# Designing a minibinder against glycine cleavage system H protein 1

The target, glycine cleavage system H protein 1 from Pseudomonas aeruginosa: MSKLRFTTDHEWLRQDDDGLLTVGITAYAQDALGDVVFVQLPELGEHAAGSEVAVLESVKAASNILMPLDGEVVAINDALPDAPELVNQDPLGEAWFFRFRPADAGAWEKLLDQAAYDRLLNANADA

The starting design, an 89-residue minibinder: SWEEFMRRIRRARATVIAILFKLRRAVAEEDKEGLREVIREADELAEEFYELHKRERDPKRLRKIEFILRILKTLRDNAQEELEELERQ

Folding the sequences together gives this model.
Amino acid sequence: MSKLRFTTDHEWLRQDDDGLLTVGITAYAQDALGDVVFVQLPELGEHAAGSEVAVLESVKAASNILMPLDGEVVAINDALPDAPELVNQDPLGEAWFFRFRPADAGAWEKLLDQAAYDRLLNANADA
Amino acid sequence: SWEEFMRRIRRARATVIAILFKLRRAVAEEDKEGLREVIREADELAEEFYELHKRERDPKRLRKIEFILRILKTLRDNAQEELEELERQ
């Protein structure tokens, strides 16, 4: 199983065998968001890091998924619009959002590893 | 058929989203009438889905029905809580 890396916006990334990165939201993020009623996935093509590429609506809140790194979205999870509940049920597996080709292969190393992400979560809890 | 069931789910989800936006607006505007409307609409769709739940046997379909019902209960409960808060003023 490939190790995950993370953003400070509670997105996970998985490095796939073909050099693509798969993106979803963490278990922490889906728990904080609550029951997801609507998912809008990104358009294929180029997106700048930090741009809003997907939308989640829950009863508690609206949330955006930000493009983690500069790159080209090449695939989206077509199951999610008809099954937004998958975001709550299997956030790290079936509820992947999109796959993209990063513009800079080295950008992966700039993402948070699991230990750094865990520290981020602990810092938020201590506030 | 599965396609017919999913059309019902998509329609319900569109209604749920409309109710959600009404709730958000009514909370922001402290709109008691809007909150009452949210409760009525959530209850109406929930009644439809309770009836569907009674007839359904397929576990996959039941899970989708139950998810819609859970969301409607949350929307209704949130609207009711906000309405009660406003009425205490």

The binder lays its first and third helices across the site. The target offers a hydrophobic patch, made of Val37 and Phe38 on a strand and Val59 in a loop. Around it lie acidic residues: Asp35 in a loop, Glu57 on a strand, and Asp82 and Glu85 in a helical region.

All structures and effects on binding described here come from computation, with no experiment behind them. Each variant is built on, and compared with, the best design so far, called the reference. Substitutions are always in the binder.

## Around the target's Val36 and Val37

Binder Phe67, on helix 3, rests against the target's Asp35, Val36 and Glu85. What does adding a hydroxyl with F67Y do?

Result: The substitution is predicted to be advantageous and enters the reference. Tyr67 still lies against Asp35 and Glu85, and now hydrogen bonds to Asn88 and the backbone of Val36. The hydroxyl probably finds polar partners that a bare ring cannot use.

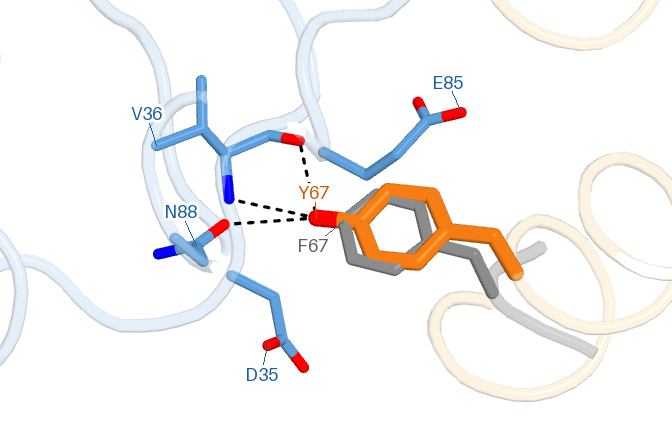
F67Y beside target Asp35, Val36, Glu85 and Asn88, with the old side chain gray, the new one orange and target residues blue. These views use one predicted model apiece and draw its polar contacts as dashes; the text counts only contacts that most of the models share.

On helix 1, Arg13 contacts the target's Val37 and Pro84, hydrogen bonds to the Pro81 backbone and forms a salt bridge with Asp82. How does the shorter, neutral side chain of R13Q fare?

Result: It is predicted to be advantageous, and is carried forward. Gln13 trades all those interactions for a hydrogen bond to the Asp82 backbone, while binder Leu20 loses touch with Val59. The contacts do not explain the gain.

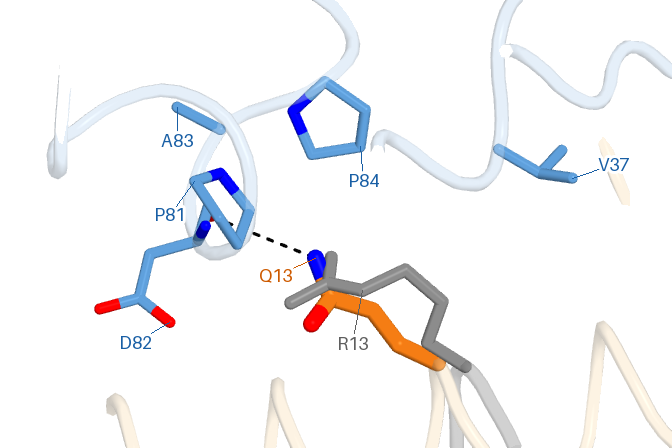
R13Q with target Val37, Pro81, Asp82, Ala83 and Pro84.

## Along the target's Glu57 and Val59

Binder Arg24 pairs with the target's Glu57 and hydrogen bonds to the Ser58 backbone. What happens with R24Y?

Result: The change is predicted to be damaging, so Arg24 stays. Tyrosine keeps the backbone bond but cannot form the salt bridge, which suggests that positive charge matters here.

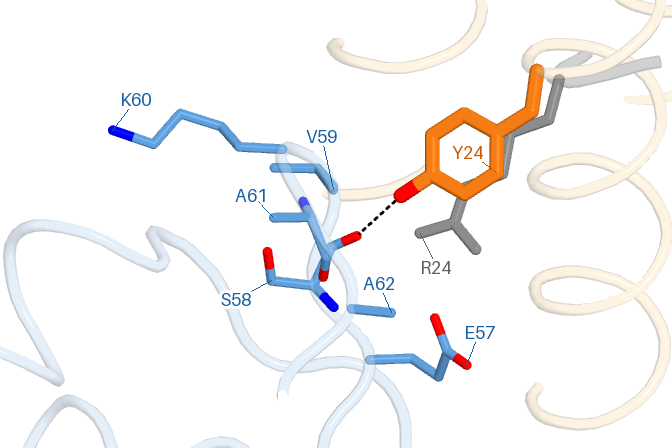
R24Y with the target stretch from Glu57 to Ala62.

Binder Ile17 sits on the target's Val37 and Phe38. Does I17L, which only moves a branch, make a difference?

Result: Leucine is predicted to be advantageous and joins the reference. It keeps Phe38 and reaches Glu57 in place of Val37. Branching farther from the backbone may fit this surface better, and leucine also suits helices more than isoleucine does.

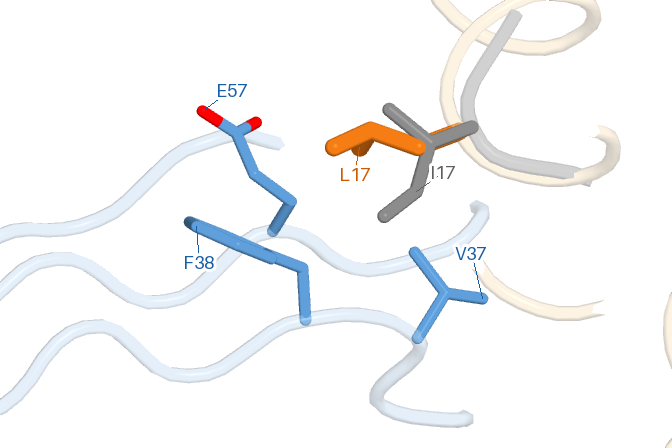
I17L with target Val37, Phe38 and Glu57.

## Where helix 3 meets the target

Binder Ile71 nestles among the target's Asp35, Val37 and Val59. What follows from the small, polar replacement I71S?

Result: The prediction is that serine is damaging, and it is dropped. Ser71 only grazes the two valines, although binder Leu75 now meets Val59. Losing nonpolar bulk probably leaves the patch poorly covered.

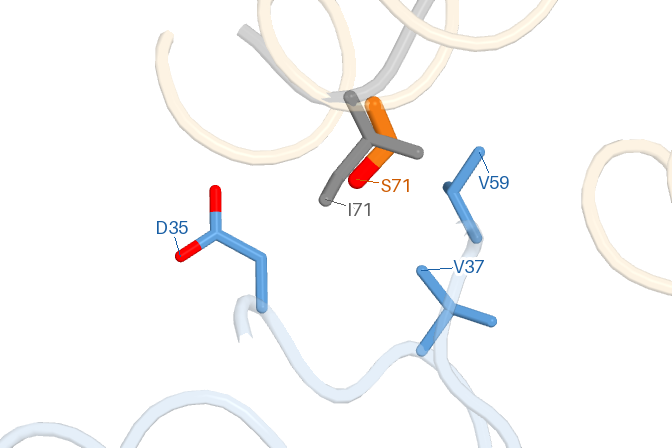
I71S with target Asp35, Val37 and Val59.

Binder Tyr67 leans on the target's Glu85 and bonds to Asn88 and the Val36 backbone. How does Y67R do in these acidic surroundings?

Result: Arginine is predicted to be damaging, and Tyr67 remains. Arg67 keeps those interactions and even adds a salt bridge to Asp35, but binder Gln13 switches backbone partners and Ile71 leaves Val59. A rigid ring may fill this space better than a flexible chain.

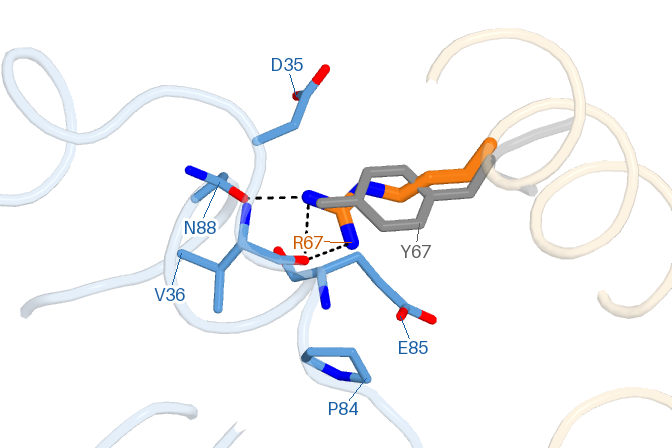
Y67R with target Asp35, Val36, Pro84, Glu85 and Asn88.

Binder Asn78 just brushes the target's Val59. Does lengthening it with N78Q matter?

Result: Predicted binding is about the same, so the substitution is tolerated but not adopted. Gln78 is just as marginal, likely too peripheral to contribute.

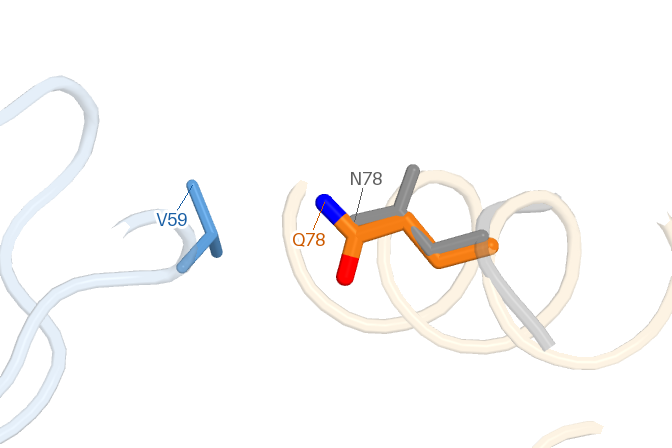
N78Q with target Val59.

Binder Lys64 forms a salt bridge with the target's Glu85 and bonds to the Asp82 backbone, while Arg70 pairs with Asp35. What is the effect of K64H + R70H?

Result: The pair is predicted to be tolerated, and the reference stands. His64 has only slight contact with Asp82 and Ala83, His70 hydrogen bonds to Asp35, and binder Tyr67 loses Asn88. Binder Gln13 gains a bond to the Pro81 backbone, which may compensate. Neither salt bridge appears indispensable in this combination.

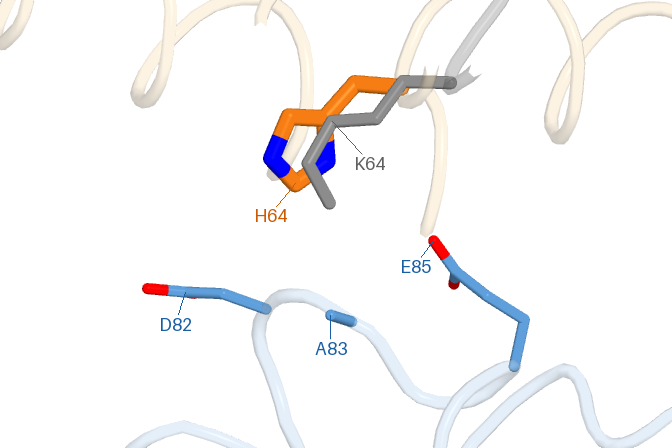
K64H with target Asp82, Ala83 and Glu85.

Lys64 still holds the target's Glu85 and Asp82, and binder Thr74 lies against Val59. What about making both nonpolar with K64L + T74A?

Result: This variant is predicted to be severely damaging and is discarded. Ala74 still meets Val59, but Leu64 hardly reaches Asp82, Ala83 or Glu85. Leucine may suit this acidic spot less than polar histidine, though the alanine could share the blame.

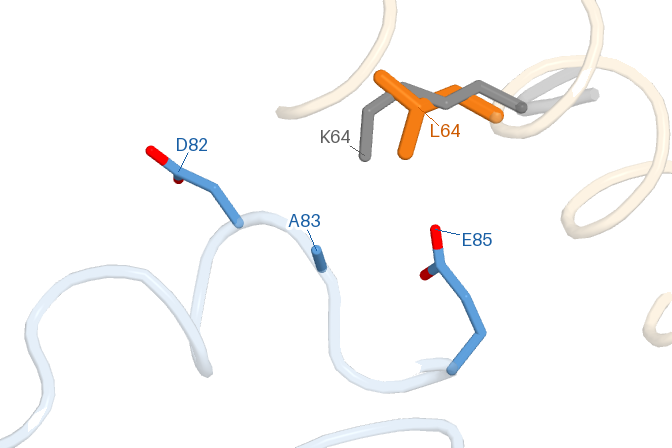
K64L with target Asp82, Ala83 and Glu85.

## The hydrophobic patch and its acidic rim

Binder Phe21 lies against the target's Glu57, and Ile71 against Asp35, Val37 and Val59. How does F21R + I71L compare?

Result: Together they are predicted to be advantageous, and both enter the reference. Arg21 forms a salt bridge with Glu57. Leu71 keeps Asp35 and Val37 but gives up Val59, and binder Leu17 and Leu20 settle onto Val37. Either the charge pairing or the closer packing could be responsible.

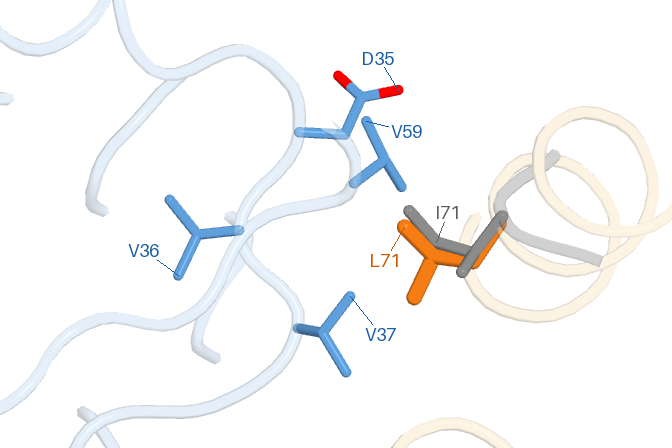
I71L with target Asp35, Val36, Val37 and Val59.

Binder Arg10 pairs with the target's Asp82, while Leu75 is barely in reach of Val59. What comes of R10E + L75V?

Result: A large, damaging effect is predicted, and neither is kept. Glu10 puts negative charge next to Asp82, binder Gln13 loses its bond there, and Leu20 leaves Val37. Val75 remains marginal. Repulsion is the likeliest cause, although valine could also weaken the helix.

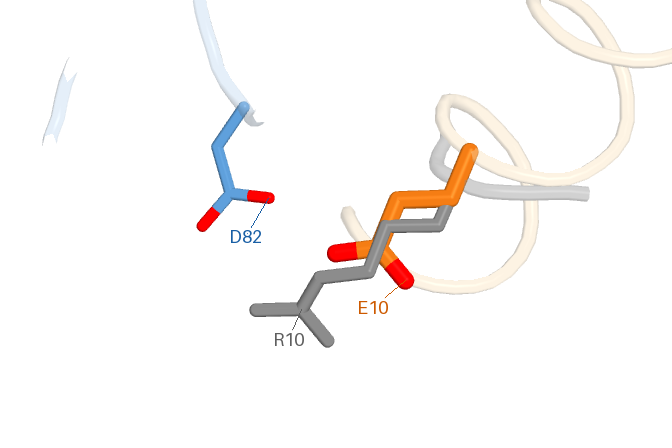
R10E with target Asp82.

Binder Leu20 covers the target's Val37, and Lys64 engages Asp82 and Glu85. Where does L20I + K64Q lead?

Result: The combination is predicted to be strongly damaging, leaving the reference unchanged. Ile20 touches both Val37 and Val59, but binder Leu17 loses Val37, and Gln64 only skims Asp82 and Glu85. Since His64 also gave up the lysine's bonds in a tolerated variant, their loss may not be the whole explanation.

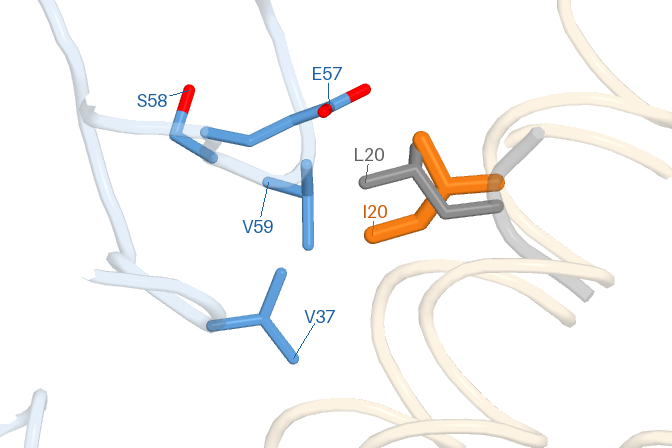
L20I with target Val37, Glu57, Ser58 and Val59.

Binder Arg21 has its salt bridge to the target's Glu57. What does R21Y change?

Result: Tyrosine is predicted to be tolerated, with no real gain, so Arg21 stays. Tyr21 lies against Glu57 and hydrogen bonds to it. Unlike position 24, this position seems content with a neutral hydrogen bond donor.

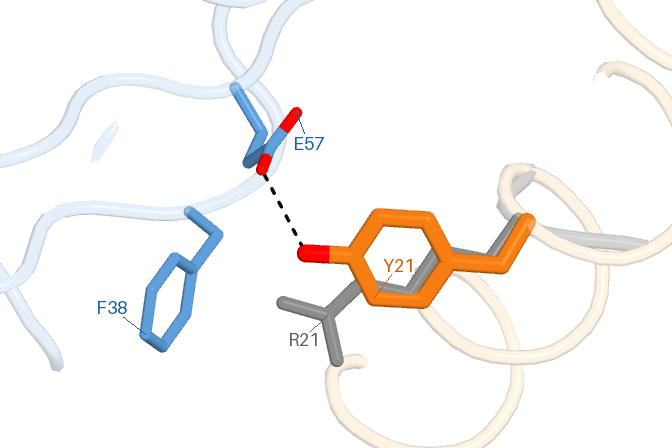
R21Y with target Phe38 and Glu57.

Binder Leu17 spans the target's Val37, Phe38 and Glu57, while Tyr67 contacts Asp35, Val36, Glu85 and Asn88. How does L17W + Y67R turn out?

Result: It is predicted to be highly damaging and is set aside. Trp17 keeps leucine's partners and adds a hydrogen bond to Glu57. Arg67 pairs with Glu85 but loses Asp35 and Asn88. Elsewhere, binder Arg21 loses its salt bridge and Gln13 its backbone bond. Y67R alone was unfavorable in an earlier reference, and the bulky tryptophan may add to the cost by crowding its neighbors.

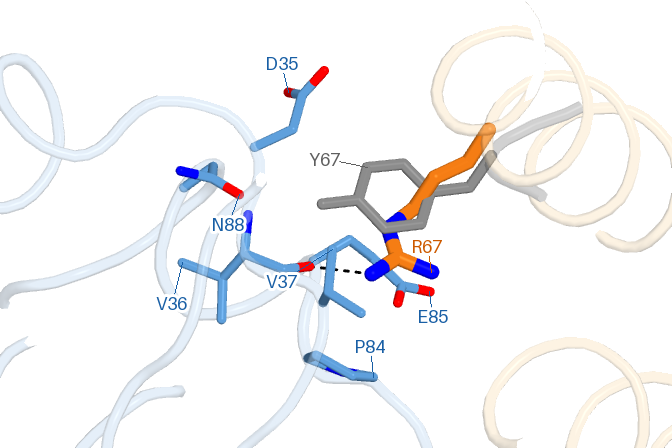
Y67R with target Asp35, Val36, Val37, Pro84, Glu85 and Asn88.

## From a binder loop to the helix faces

Binder Glu30 lies in a loop and has no lasting contact with the target. Does reversing its charge with E30R have an effect?

Result: The reversal is predicted to be tolerated, changing little, and is not retained. Arg30 makes no stable contact either, so it is probably too distant for its charge to help.

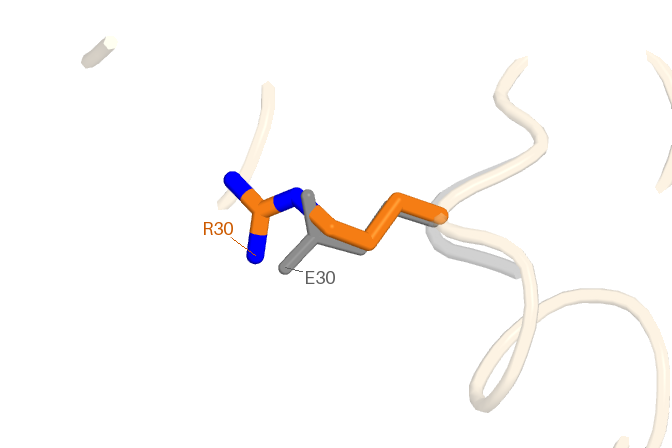
E30R, with no target residue near enough to draw.

Binder Thr74 rests on the target's Val59. What does the longer side chain of T74Q bring?

Result: Glutamine is tolerated, with essentially the same predicted binding, and Thr74 stays. Gln74 keeps Val59 and adds a hydrogen bond to Asp35. That bond may do little more than replace one to water.

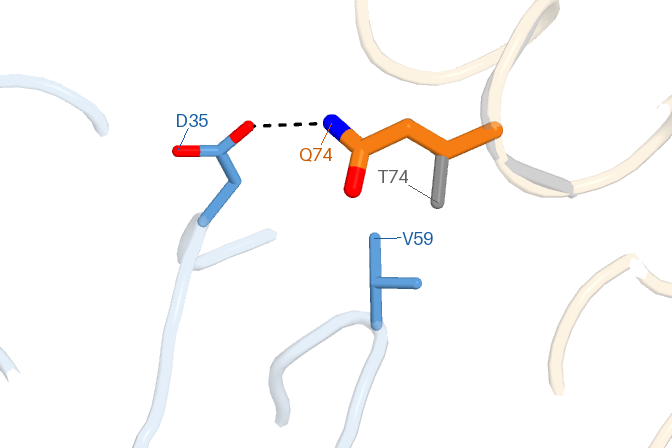
T74Q with target Asp35 and Val59.

Binder Leu17 still contacts the target's Val37, Phe38 and Glu57. How does the unbranched side chain of L17M compare?

Result: Methionine is predicted to be damaging, so leucine remains. Met17 touches the same residues, but binder Leu20 loses Val37 and Gln13 its bond to Asp82. Leucine's particular shape may help seat the whole helix.

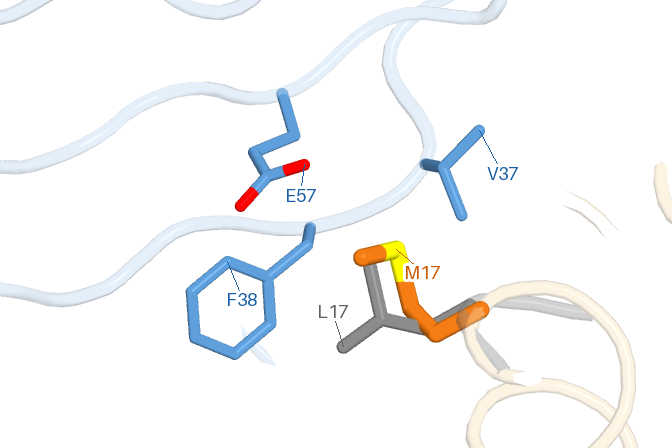
L17M with target Val37, Phe38 and Glu57.

## What the target wants from a binder

The best design overall carries R13Q + I17L + F21R + F67Y + I71L. It is predicted to bind far better than the starting design, and its modelled interface is confident.

Its sequence: SWEEFMRRIRRAQATVLAILRKLRRAVAEEDKEGLREVIREADELAEEFYELHKRERDPKRLRKIEYILRLLKTLRDNAQEELEELERQ

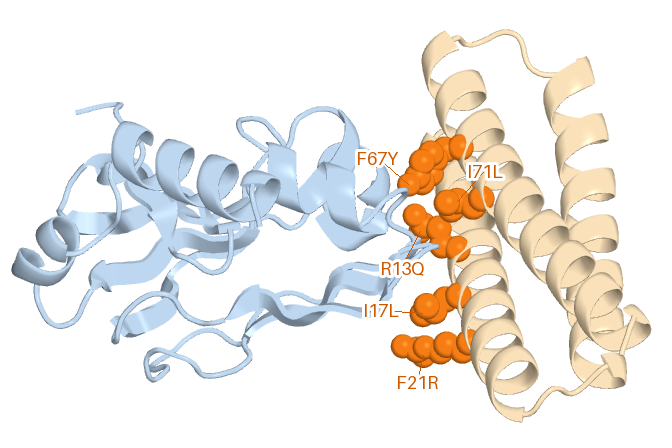
The whole final complex, with the target pale blue, the binder pale orange and side chains that differ from the start as orange spheres.

The predictions favor medium-sized nonpolar side chains over the target's Val37 and Phe38, supplied by binder Val16, Leu17, Leu20 and Leu71. Shape matters: leucine outperforms isoleucine and methionine at position 17, and position 71 appears to need more bulk than serine offers.

Around that patch, they favor tyrosine at 67 for the target's Val36 backbone and Asn88, and glutamine at 13 for the Asp82 backbone. Arg24 should face Glu57, supported by arginine or tyrosine at 21. Keeping Arg10 by Asp82 and Lys64 by Glu85 is the safer choice, although both were changed only alongside other substitutions, and histidines at 64 and 70 were tolerated together.

The predictions argue against arginine at 67 and tyrosine at 24 and, less directly, against an acid facing Asp82, tryptophan at 17, and leucine or glutamine at 64. The changes at 30 and 78, and glutamine at 74, offer no predicted gain. On this acidic surface, an extra salt bridge or hydrogen bond is not enough by itself, and seems to help only when the surrounding fit is preserved.